Biochemist: The target is imidazole glycerol phosphate synthase subunit HisH: MRVGICDYGVGNLRSVERALRACGADPVISDDPERLAGCDGVVLPGVGAFAVAAGALRERGMDAMIREMVARGRPLLGVCLGFQLLFDESDEGEGGAGLALLPGQVRRIDPSRGKVPQIGWNRLAMTRSSTLLDGVADGEYMYFVHAYAVTPGQRTDVVATTDYGGELVAVVEHDNVHGAQFHPEKSGSAGLRVYANFAARCAAAVRA

The starting design is a 78-residue minibinder: MDEEAELLFIRLYVRADDEEDMEAYFRSLSKEQLKKLLDFVEADPDQKHIQVPNPKFSLELIRKVLKKVLEEKFIKEN

Modelled complex:
């Protein structure tokens, strides 16, 4: 199955590509929405400023492409900044609108919780079953690198959290929309399992 | 707090797996970005505000490589 990786000016996409290839997927890195729309599912990666990334998606027509693919039932996975872009908006910098695929907002982590940004390995706490986390143990360590976090508008979208001086949302899943605040490509075998599960969703969606 | 410097710092931990990657990343930055990043790292010498448990790189290493690359860019431009 072909899994698109959105290239909207974000470097270092090779780690995601390698992880997907290791899982038996056929990764396609592209800045062309038409090539990505031909894939069985799409990964939205990202590191950087929220408003800049949201603007870059719009300039390339990737926002429209992502919405069309989701509407057709093709799986979407947002990773780190791409996870945050799934929601309504962020107040980072001057602020900006996200893709609004899931209700919620993105806000800076309260420094009373601990050092900001959160950088390092932290445990997942499962809140409900999900296909994305199938075979990933409760309490498994994942690699987090972020200063902003999601406040979800719909708690039923949340499938896992992490404890960082209180609860932070780590994984969301609603129908074919998935998101991970951590970097699965940098989270060892447990992180590779997340990509394998996503690739399996892409294969299943094509058969349906 | 300098938001651009923080983003550059976060990007380091996403892009680099070792010191060689770190050096390559810093070389891709402008002199102005390197100065902002160095100021950001120097402003928190005890790691009270910018690091979490079990970081991939020490601040000492980051400072060392930053200063090295920044000094080389000054020499190259003079």
């Amino acid at each position: 199955m072909r899994v698109g990786i959105c290239d909207y000016g974000v470097g270092n996409l090779r780690s995601v590509e390698r992880a997907l290839r290791a899982c038996g997927a056929d990764p396609v890195i592209s800045d062309d929405p038409e090539r990505l729309a031909g894939c069985d599912g799409v990964v939205l990666p990202g590191v950087g400023a929220f408003a800049v990334a949201a603007g870059a998606l719009r300039e390339r027509g990737m926002d429209a492409m992502i919405r069309e693919m989701v509407a057709r039932g093709r799986p979407l996975l947002g990773v780190c900044l791409g996870f945050q872009l799934l929601f309504d908006e962020s107040d980072e910098g001057e602020g900006g609108a996200g893709l609004a695929l899931l209700p919620g907002q993105v806000r800076r982590i309260d420094p009373s919780r601990g050092k900001v940004p959160q950088i390092g390995w932290n445990r997942l706490a499962m809140t409900r079953s999900s296909t994305l986390l199938d075979g990933v143990a409760d309490g498994e360590y994942m690699y987090f690198v972020h200063a902003y976090a999601v406040t979800p508008g719909q708690r039923t979208d949340v499938v896992a959290t992490t404890d960082y001086g209180g609860e932070l949302v780590a994984v969301v899943e609603h129908d074919n929309v998935h998101g991970a605040q951590f970097h699965p490509e940098k989270s060892g075998s447990a992180g590779l399992r997340v990509y394998a599960n996503f690739a399996a969703r892409c294969a299943a969606a094509v058969r349906a | 707090m300098d938001e651009e410097a923080e983003l550059l710092f976060i990007r380091l931990y996403v892009r680099a797996d070792d010191e060689e990657d770190m050096e390559a990343y810093f070389r891709s930055l402008s002199k102005e970005q390197l100065k902002k990043l160095l100021d950001f790292v120097e402003a928190d010498p005890d790691q009270k505000h910018i690091q979490v448990p079990n970081p991939k790189f020490s601040l000492e290493l980051i400072r060392k490589v930053l200063k090295k690359v920044l000094e080389e860019k000054f020499i190259k431009e003079n």

Where do they meet?

Structural biologist: All structures and binding outcomes here are computed, with no experiment behind them. The binder's first helix lies across target Val47, Pro117, Ile119 and Val145, presenting Phe9, Ile10, Tyr13 and Val14. Flanking this nonpolar patch, binder Glu6 and Asp17 form salt bridges with target Arg108 and Lys186, respectively, and a binder loop reaches target Lys115.

Biochemist: Call the best design so far the parent. Does the variant with p.Ile50Val, p.Gln51Arg and p.Val52Ile bind more tightly than the parent?

Structural biologist: No, less tightly, by prediction. The original loop residues only graze target Lys115, Ile119 and Gly120, yet the variant has no reliable pose. Such light contacts don't explain the loss.

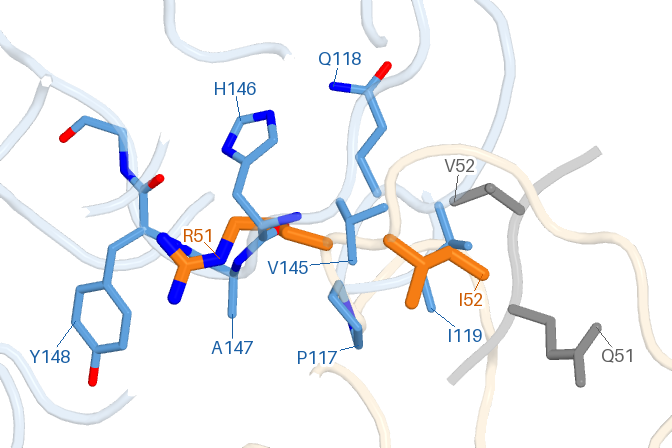
Replacements p.Gln51Arg and p.Val52Ile overlaid on the parent's pose, with old side chains gray, new ones orange and target residues, including Pro117 and Ile119, blue. The close-ups each come from a single predicted structure, whose polar contacts are dashed; the text goes by what most predictions agree on, which may be fewer bonds.

Biochemist: Is p.Glu6Val a favourable replacement?

Structural biologist: No, it is predicted to be unfavourable. Binder Glu6 pairs with target Arg108 and rests against target Pro117. Valine cannot make that salt bridge, which may be why no convincing complex emerges.

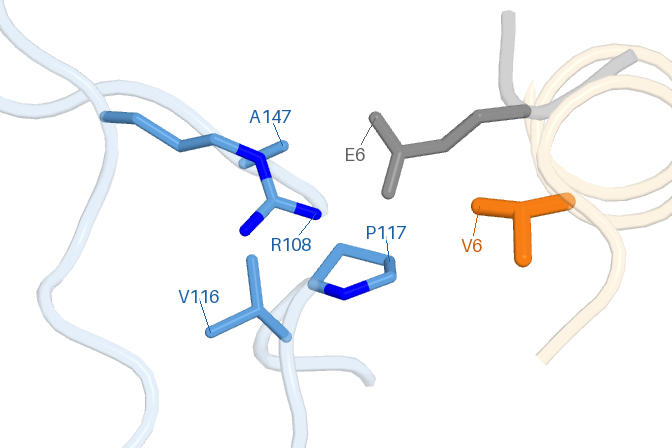
Replacement p.Glu6Val beside target Arg108 and Pro117.

Biochemist: Good or bad for binding: p.Glu6Lys, p.Val14Glu and p.Gln51Arg?

Structural biologist: Bad, in the model, with the binder's placement uncertain. Lysine would face the like charge of target Arg108, and glutamate would put a charge where valine fits against target Val47, Val145 and His183. Either could hurt, and neither is separated from the loop replacement.

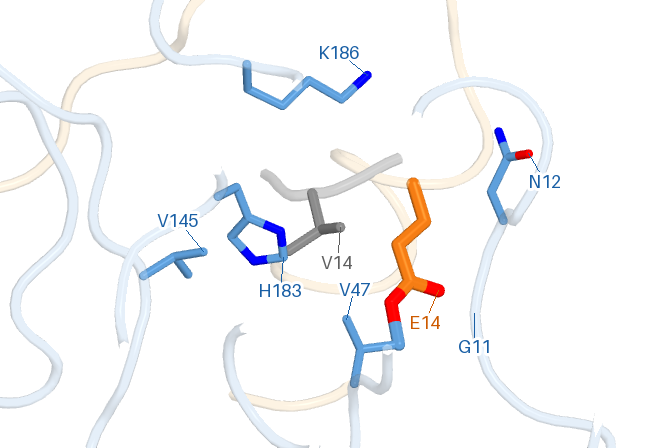
Replacement p.Val14Glu among target Asn12, Val47, Val145 and His183.

Biochemist: Does the p.Glu3Val variant still hold on as well?

Structural biologist: No, it is expected to hold on less well, and its pose is unresolved. Binder Glu3, early in the first helix, only brushes target Gly93 and Tyr148, so the contacts offer no clear reason.

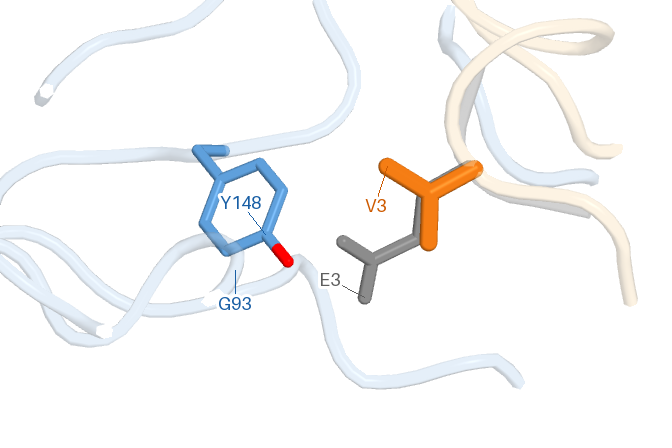
Replacement p.Glu3Val overlaid on the parent's pose near target Gly93 and Tyr148.

Biochemist: If the parent acquires p.Glu6His, p.Leu7Phe and p.Tyr13Phe, which way does binding move?

Structural biologist: Downward, the prediction says, with no dependable pose. Histidine gives up the negative charge facing target Arg108, position 7 grows bulkier against target Gly48 and Ala49, and position 13 loses its hydroxyl. Their separate effects are unknown.

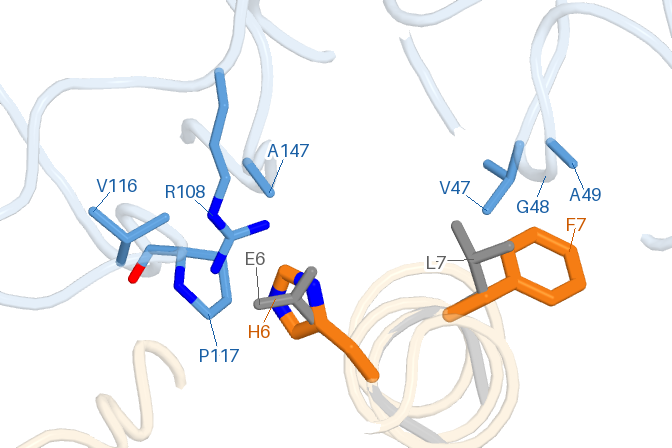
Replacements p.Leu7Phe and p.Glu6His overlaid on the parent's pose near target Gly48, Ala49 and Arg108.

Biochemist: What's the effect of p.Lys48Trp?

Structural biologist: Negative, as computed. This loop lysine hardly meets target Lys115, yet with tryptophan the binder cannot be placed reliably. The contacts leave that unexplained.

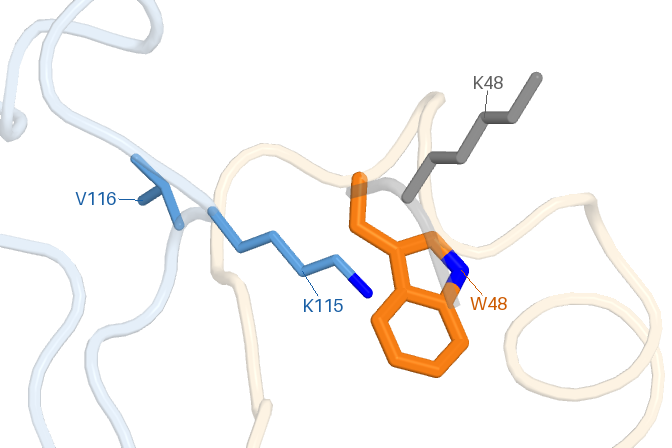
Replacement p.Lys48Trp overlaid on the parent's pose near target Lys115 and Val116.

Biochemist: Do p.Ile10Glu, p.Tyr13Trp and p.Gln47Ile make it bind more tightly?

Structural biologist: No, less tightly in the prediction, which finds no trustworthy pose. Binder Ile10 covers target Pro117 and Val145, probably a poor home for a charge. Tryptophan also adds bulk by target Ile119, and the loop replacement alters a residue hydrogen-bonded to target Lys115, so the cause remains open.

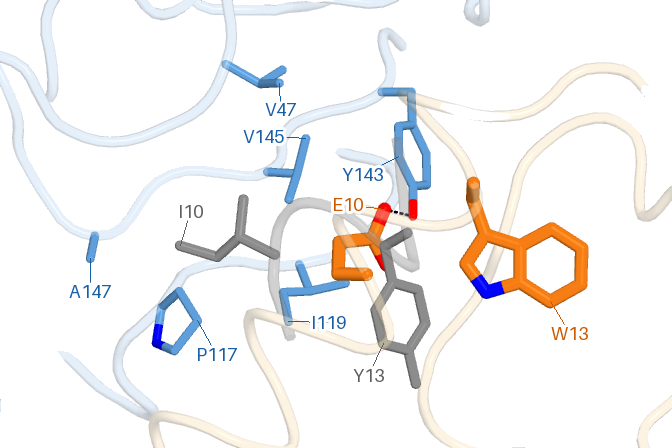
Replacements p.Ile10Glu and p.Tyr13Trp near target Pro117, Ile119, Tyr143 and Val145.

Biochemist: Is p.Tyr13Met favourable?

Structural biologist: Yes, the predicted gain is large, and this becomes the parent. Tyrosine lies against target Ile119 and Val145, with a backbone hydrogen bond to target Tyr143. Methionine keeps the Val145 contact and has a backbone hydrogen bond to target Lys186. Elsewhere, binder Asp17 and Asp21 gain salt bridges to target Arg18 and Arg14, and binder Phe40 meets target Pro117, although binder Val14 leaves target Val145. A slimmer, flexible side chain may let the helix settle better.

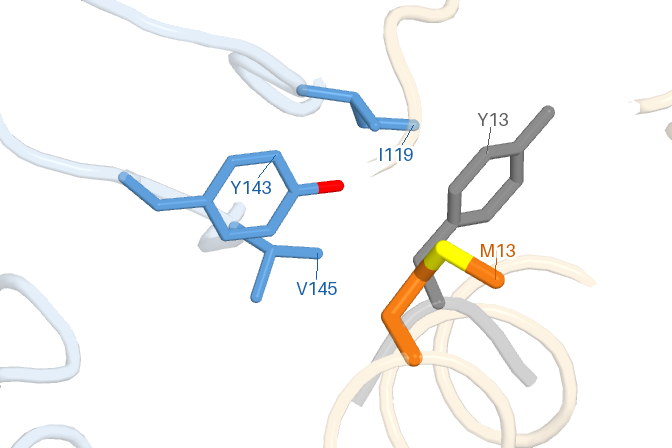
Replacement p.Tyr13Met beside target Ile119, Tyr143 and Val145.

Biochemist: Good or bad: p.Asp17Tyr?

Structural biologist: Bad, by prediction. In this parent, Asp17, just past the first helix, forms salt bridges with target Arg14, Arg18 and Lys186 and a hydrogen bond to target Ser15. Tyrosine merely skims that basic patch, which apparently prefers a carboxylate.

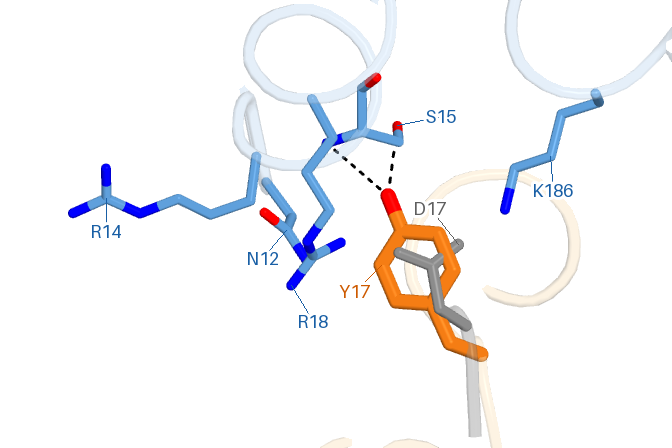
Replacement p.Asp17Tyr near target Arg14, Ser15, Arg18 and Lys186.

Biochemist: With p.Ile10Met, p.Gln47Gly and p.Gln51Asp, does it still hold on as well?

Structural biologist: Yes, and even better in the model, so all three carry forward. Binder Met10 keeps target Pro117, Val145 and His146 while exchanging target Val47 for Ala147. Binder Gly47 makes a backbone hydrogen bond to target Lys115, where this parent's glutamine has no steady partner. Binder Asp51 forms a salt bridge with that lysine, giving up glutamine's contacts with target Ile119, Gly120 and Tyr143.

Binder Met13 picks up target Ile119 and Tyr143, while the bridges to target Arg14 and Arg18 and binder Phe40's contact disappear. Adaptable packing and charge pairing could both help, but no replacement is isolated.

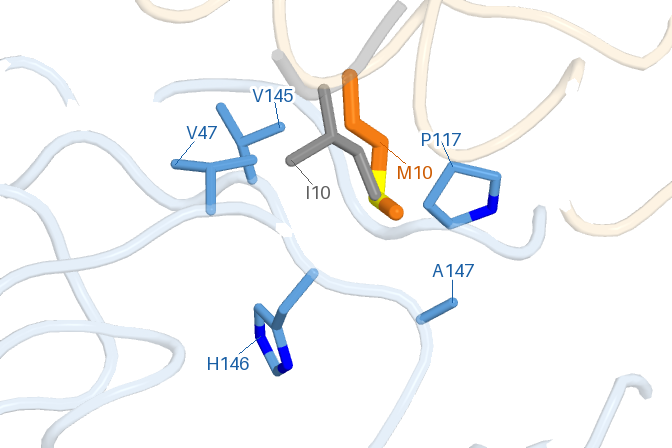
Replacement p.Ile10Met among target Val47, Pro117, Val145, His146 and Ala147.

Biochemist: Suppose the parent acquires p.Leu7Arg, p.Arg15Val and p.Phe40Tyr. Where does binding go?

Structural biologist: Upward, as predicted, making this the new parent. Binder Arg7 retains leucine's contacts with target Gly48 and Ala49 and adds a salt bridge to target Glu92; its hydrocarbon stem and charged tip seem to suit both jobs. Binder Val15 loses arginine's contact with target Asn12, and binder Tyr40, in the third helix, only grazes target Pro117. Binder Glu3 also gains a hydrogen bond to target Tyr148. The credit belongs to the set.

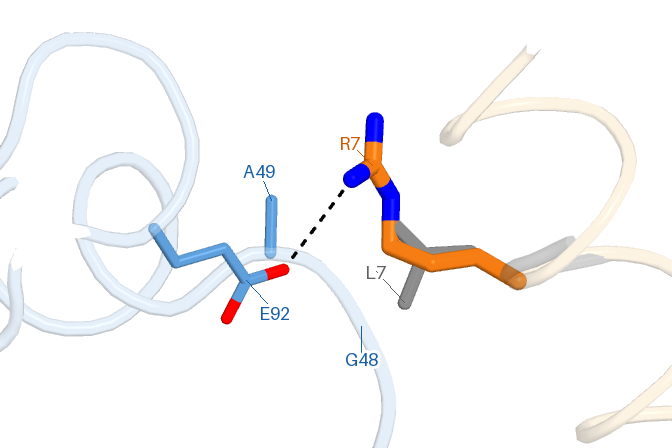
Replacement p.Leu7Arg beside target Gly48, Ala49 and Glu92.

Biochemist: What is the effect of p.Glu6Lys, p.Pro53Ala and p.Leu61Phe?

Structural biologist: Negative, with a large computed loss. Binder Lys6 turns the salt bridge with target Arg108 into an encounter between like charges. In the loop, Ala53 keeps target Ile119 and Tyr143 but loses Gly120. Binder position 61, in the fourth helix, has no steady target contact either way. Repulsion is a plausible contributor.

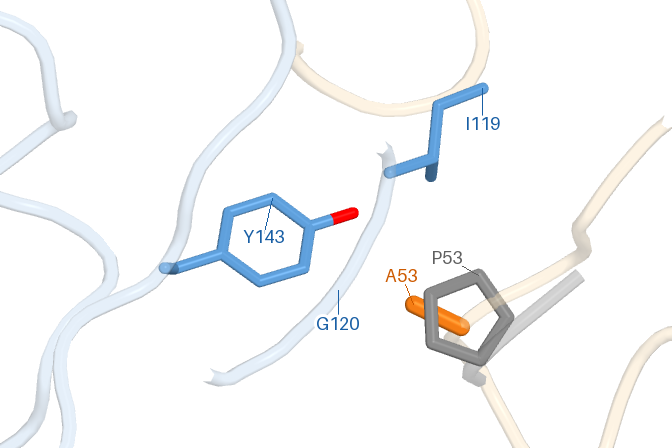
Replacement p.Pro53Ala near target Ile119, Gly120 and Tyr143.

Biochemist: Does the variant with p.Met1Ile, p.Glu6Lys and p.Val14Ile bind more tightly?

Structural biologist: No, far less tightly, by prediction. Binder Ile1 loses only a glancing touch on target Arg108, and binder Ile14 keeps valine's contacts while adding target Val47. Binder Lys6 again faces Arg108, and binder Glu3 again loses its bond to target Tyr148. The recurrence points toward the charge reversal, without isolating it.

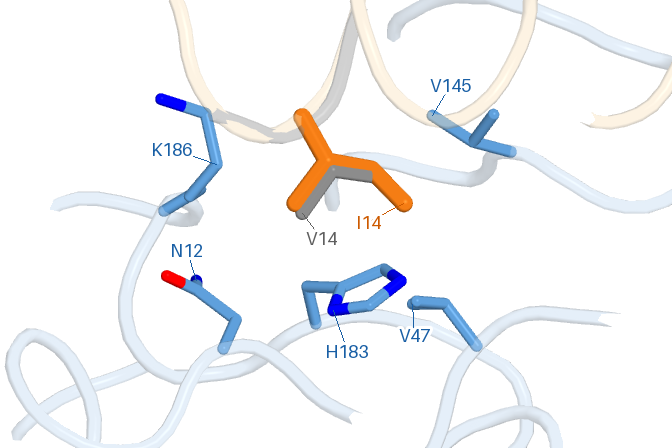
Replacement p.Val14Ile among target Asn12, Val47, Val145 and His183.

Biochemist: Would p.Arg7Asn be favourable?

Structural biologist: Neutral in the model, so the parent keeps Arg7. Asparagine still meets target Gly48, loses Ala49, and reaches target Glu92 with a hydrogen bond in place of the salt bridge. Binder Glu3 and Val15 gain contacts with target Gly93 and Asn12. A positive charge at position 7 thus seems dispensable.

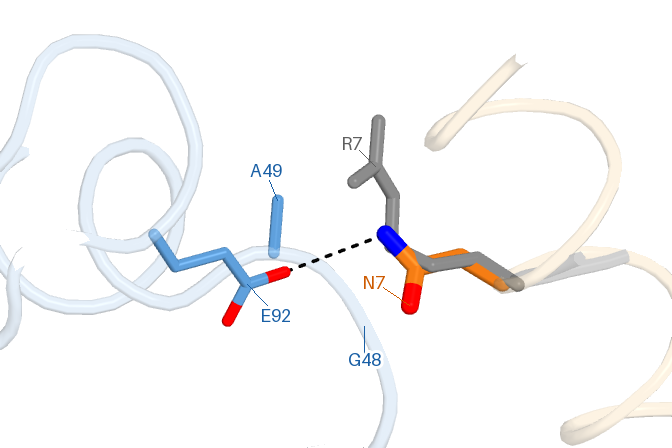
Replacement p.Arg7Asn beside target Gly48, Ala49 and Glu92.

Biochemist: Good or bad: p.Glu3Tyr, p.His49Trp and p.Pro53Val?

Structural biologist: Bad, as computed. Binder Tyr3 leans on target Arg108, escaping the like charge of target Glu92 but sacrificing the hydrogen bond to target Tyr148. Binder Trp49, like histidine, only brushes target Lys115 and Val116. Binder Val53 keeps target Ile119 and Gly120 but loses Tyr143. Either lost contact could matter, as could proline's rigidity.

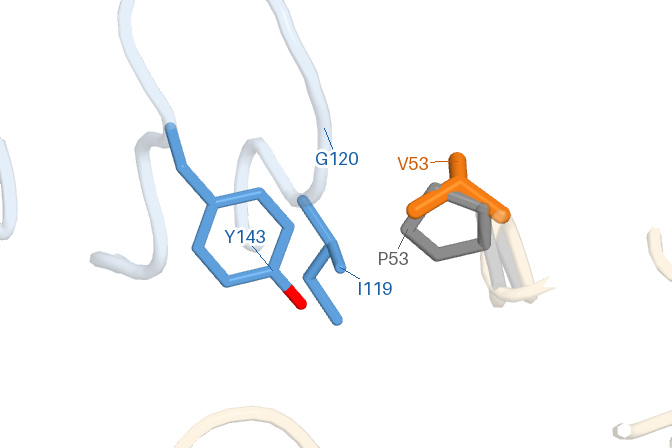
Replacement p.Pro53Val near target Ile119, Gly120 and Tyr143.

Biochemist: Does a variant with p.Met10Glu, p.Val14Glu and p.Asp17Phe hold on as well as the parent?

Structural biologist: No, its predicted hold is far weaker, with no credible pose. Two nonpolar residues against target Val145 become charged, while the aspartate paired with target Lys186 becomes nonpolar. Burying carboxylates strips them of water, so that cost probably compounds the missing salt bridge.

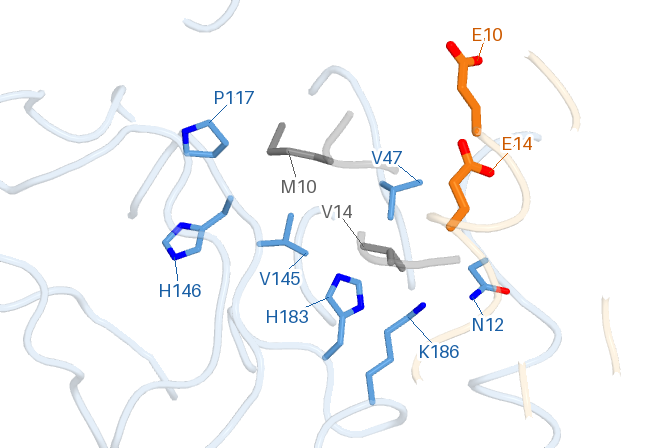
Replacements p.Val14Glu and p.Met10Glu near target Pro117, Val145, His146 and His183.

Biochemist: If the parent takes on p.Glu3Lys, p.Phe9Arg and p.Val14Met, which way does binding move?

Structural biologist: Steeply downward in the prediction, and the pose shifts. Binder Lys3 loses the bond to target Tyr148 and sits near the like charge of target Arg108. Binder Arg9 abandons phenylalanine's contact with target Ile119, and binder Met14 loses target Asn12 and Val145 while gaining Val47. New contacts with target Ser15 and Arg18 apparently cannot compensate, though the blame can't be divided.

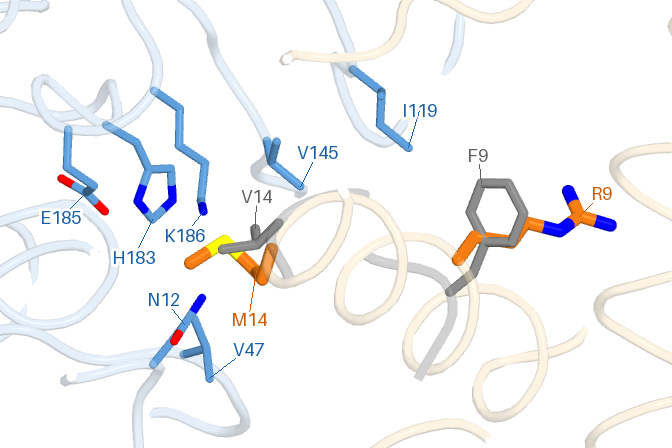
Replacements p.Val14Met and p.Phe9Arg near target Val47, Ile119, Val145 and His183.

Biochemist: Which design comes out best overall?

Structural biologist: The one carrying p.Leu7Arg, p.Ile10Met, p.Tyr13Met, p.Arg15Val, p.Phe40Tyr, p.Gln47Gly and p.Gln51Asp. Its modelled interface is confident and ranks far above the start. Its sequence is: MDEEAERLFMRLMVVADDEEDMEAYFRSLSKEQLKKLLDYVEADPDGKHIDVPNPKFSLELIRKVLKKVLEEKFIKEN

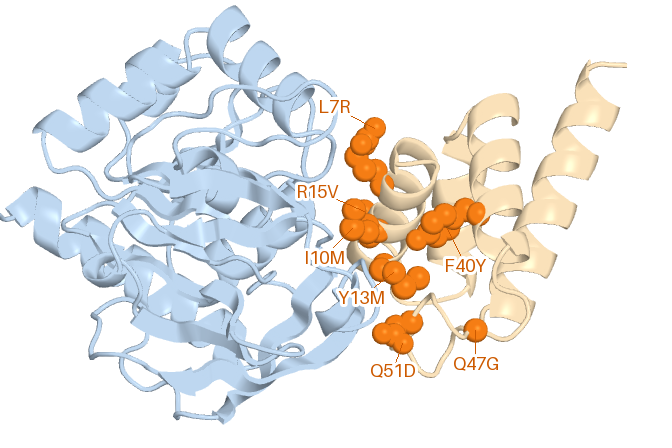
The whole final complex, with the target pale blue, the binder pale orange and side chains that differ from the start as orange spheres.

Biochemist: So what does this target want from a binder?

Structural biologist: The predictions favour a helix with a nonpolar face, here Phe9, Met10, Met13 and Val14, over target Pro117, Ile119 and Val145. Methionine in place of tyrosine at 13 is the one gain traced to a single replacement. Around that face they favour acidic side chains: binder Glu6 for target Arg108, binder Asp17 for target Lys186, and binder Glu3 near target Tyr148. Binder position 7 accepts arginine or asparagine facing target Glu92. Grouped replacements also support a binder loop with Gly47 and Asp51 at target Lys115, and Pro53 against target Ile119 and Tyr143.

They disfavour removing the acids at binder positions 3, 6 and 17, or putting tryptophan at 48. Less directly, from combined replacements, they argue against positive charge near target Arg108 and charged side chains on the helix's nonpolar face.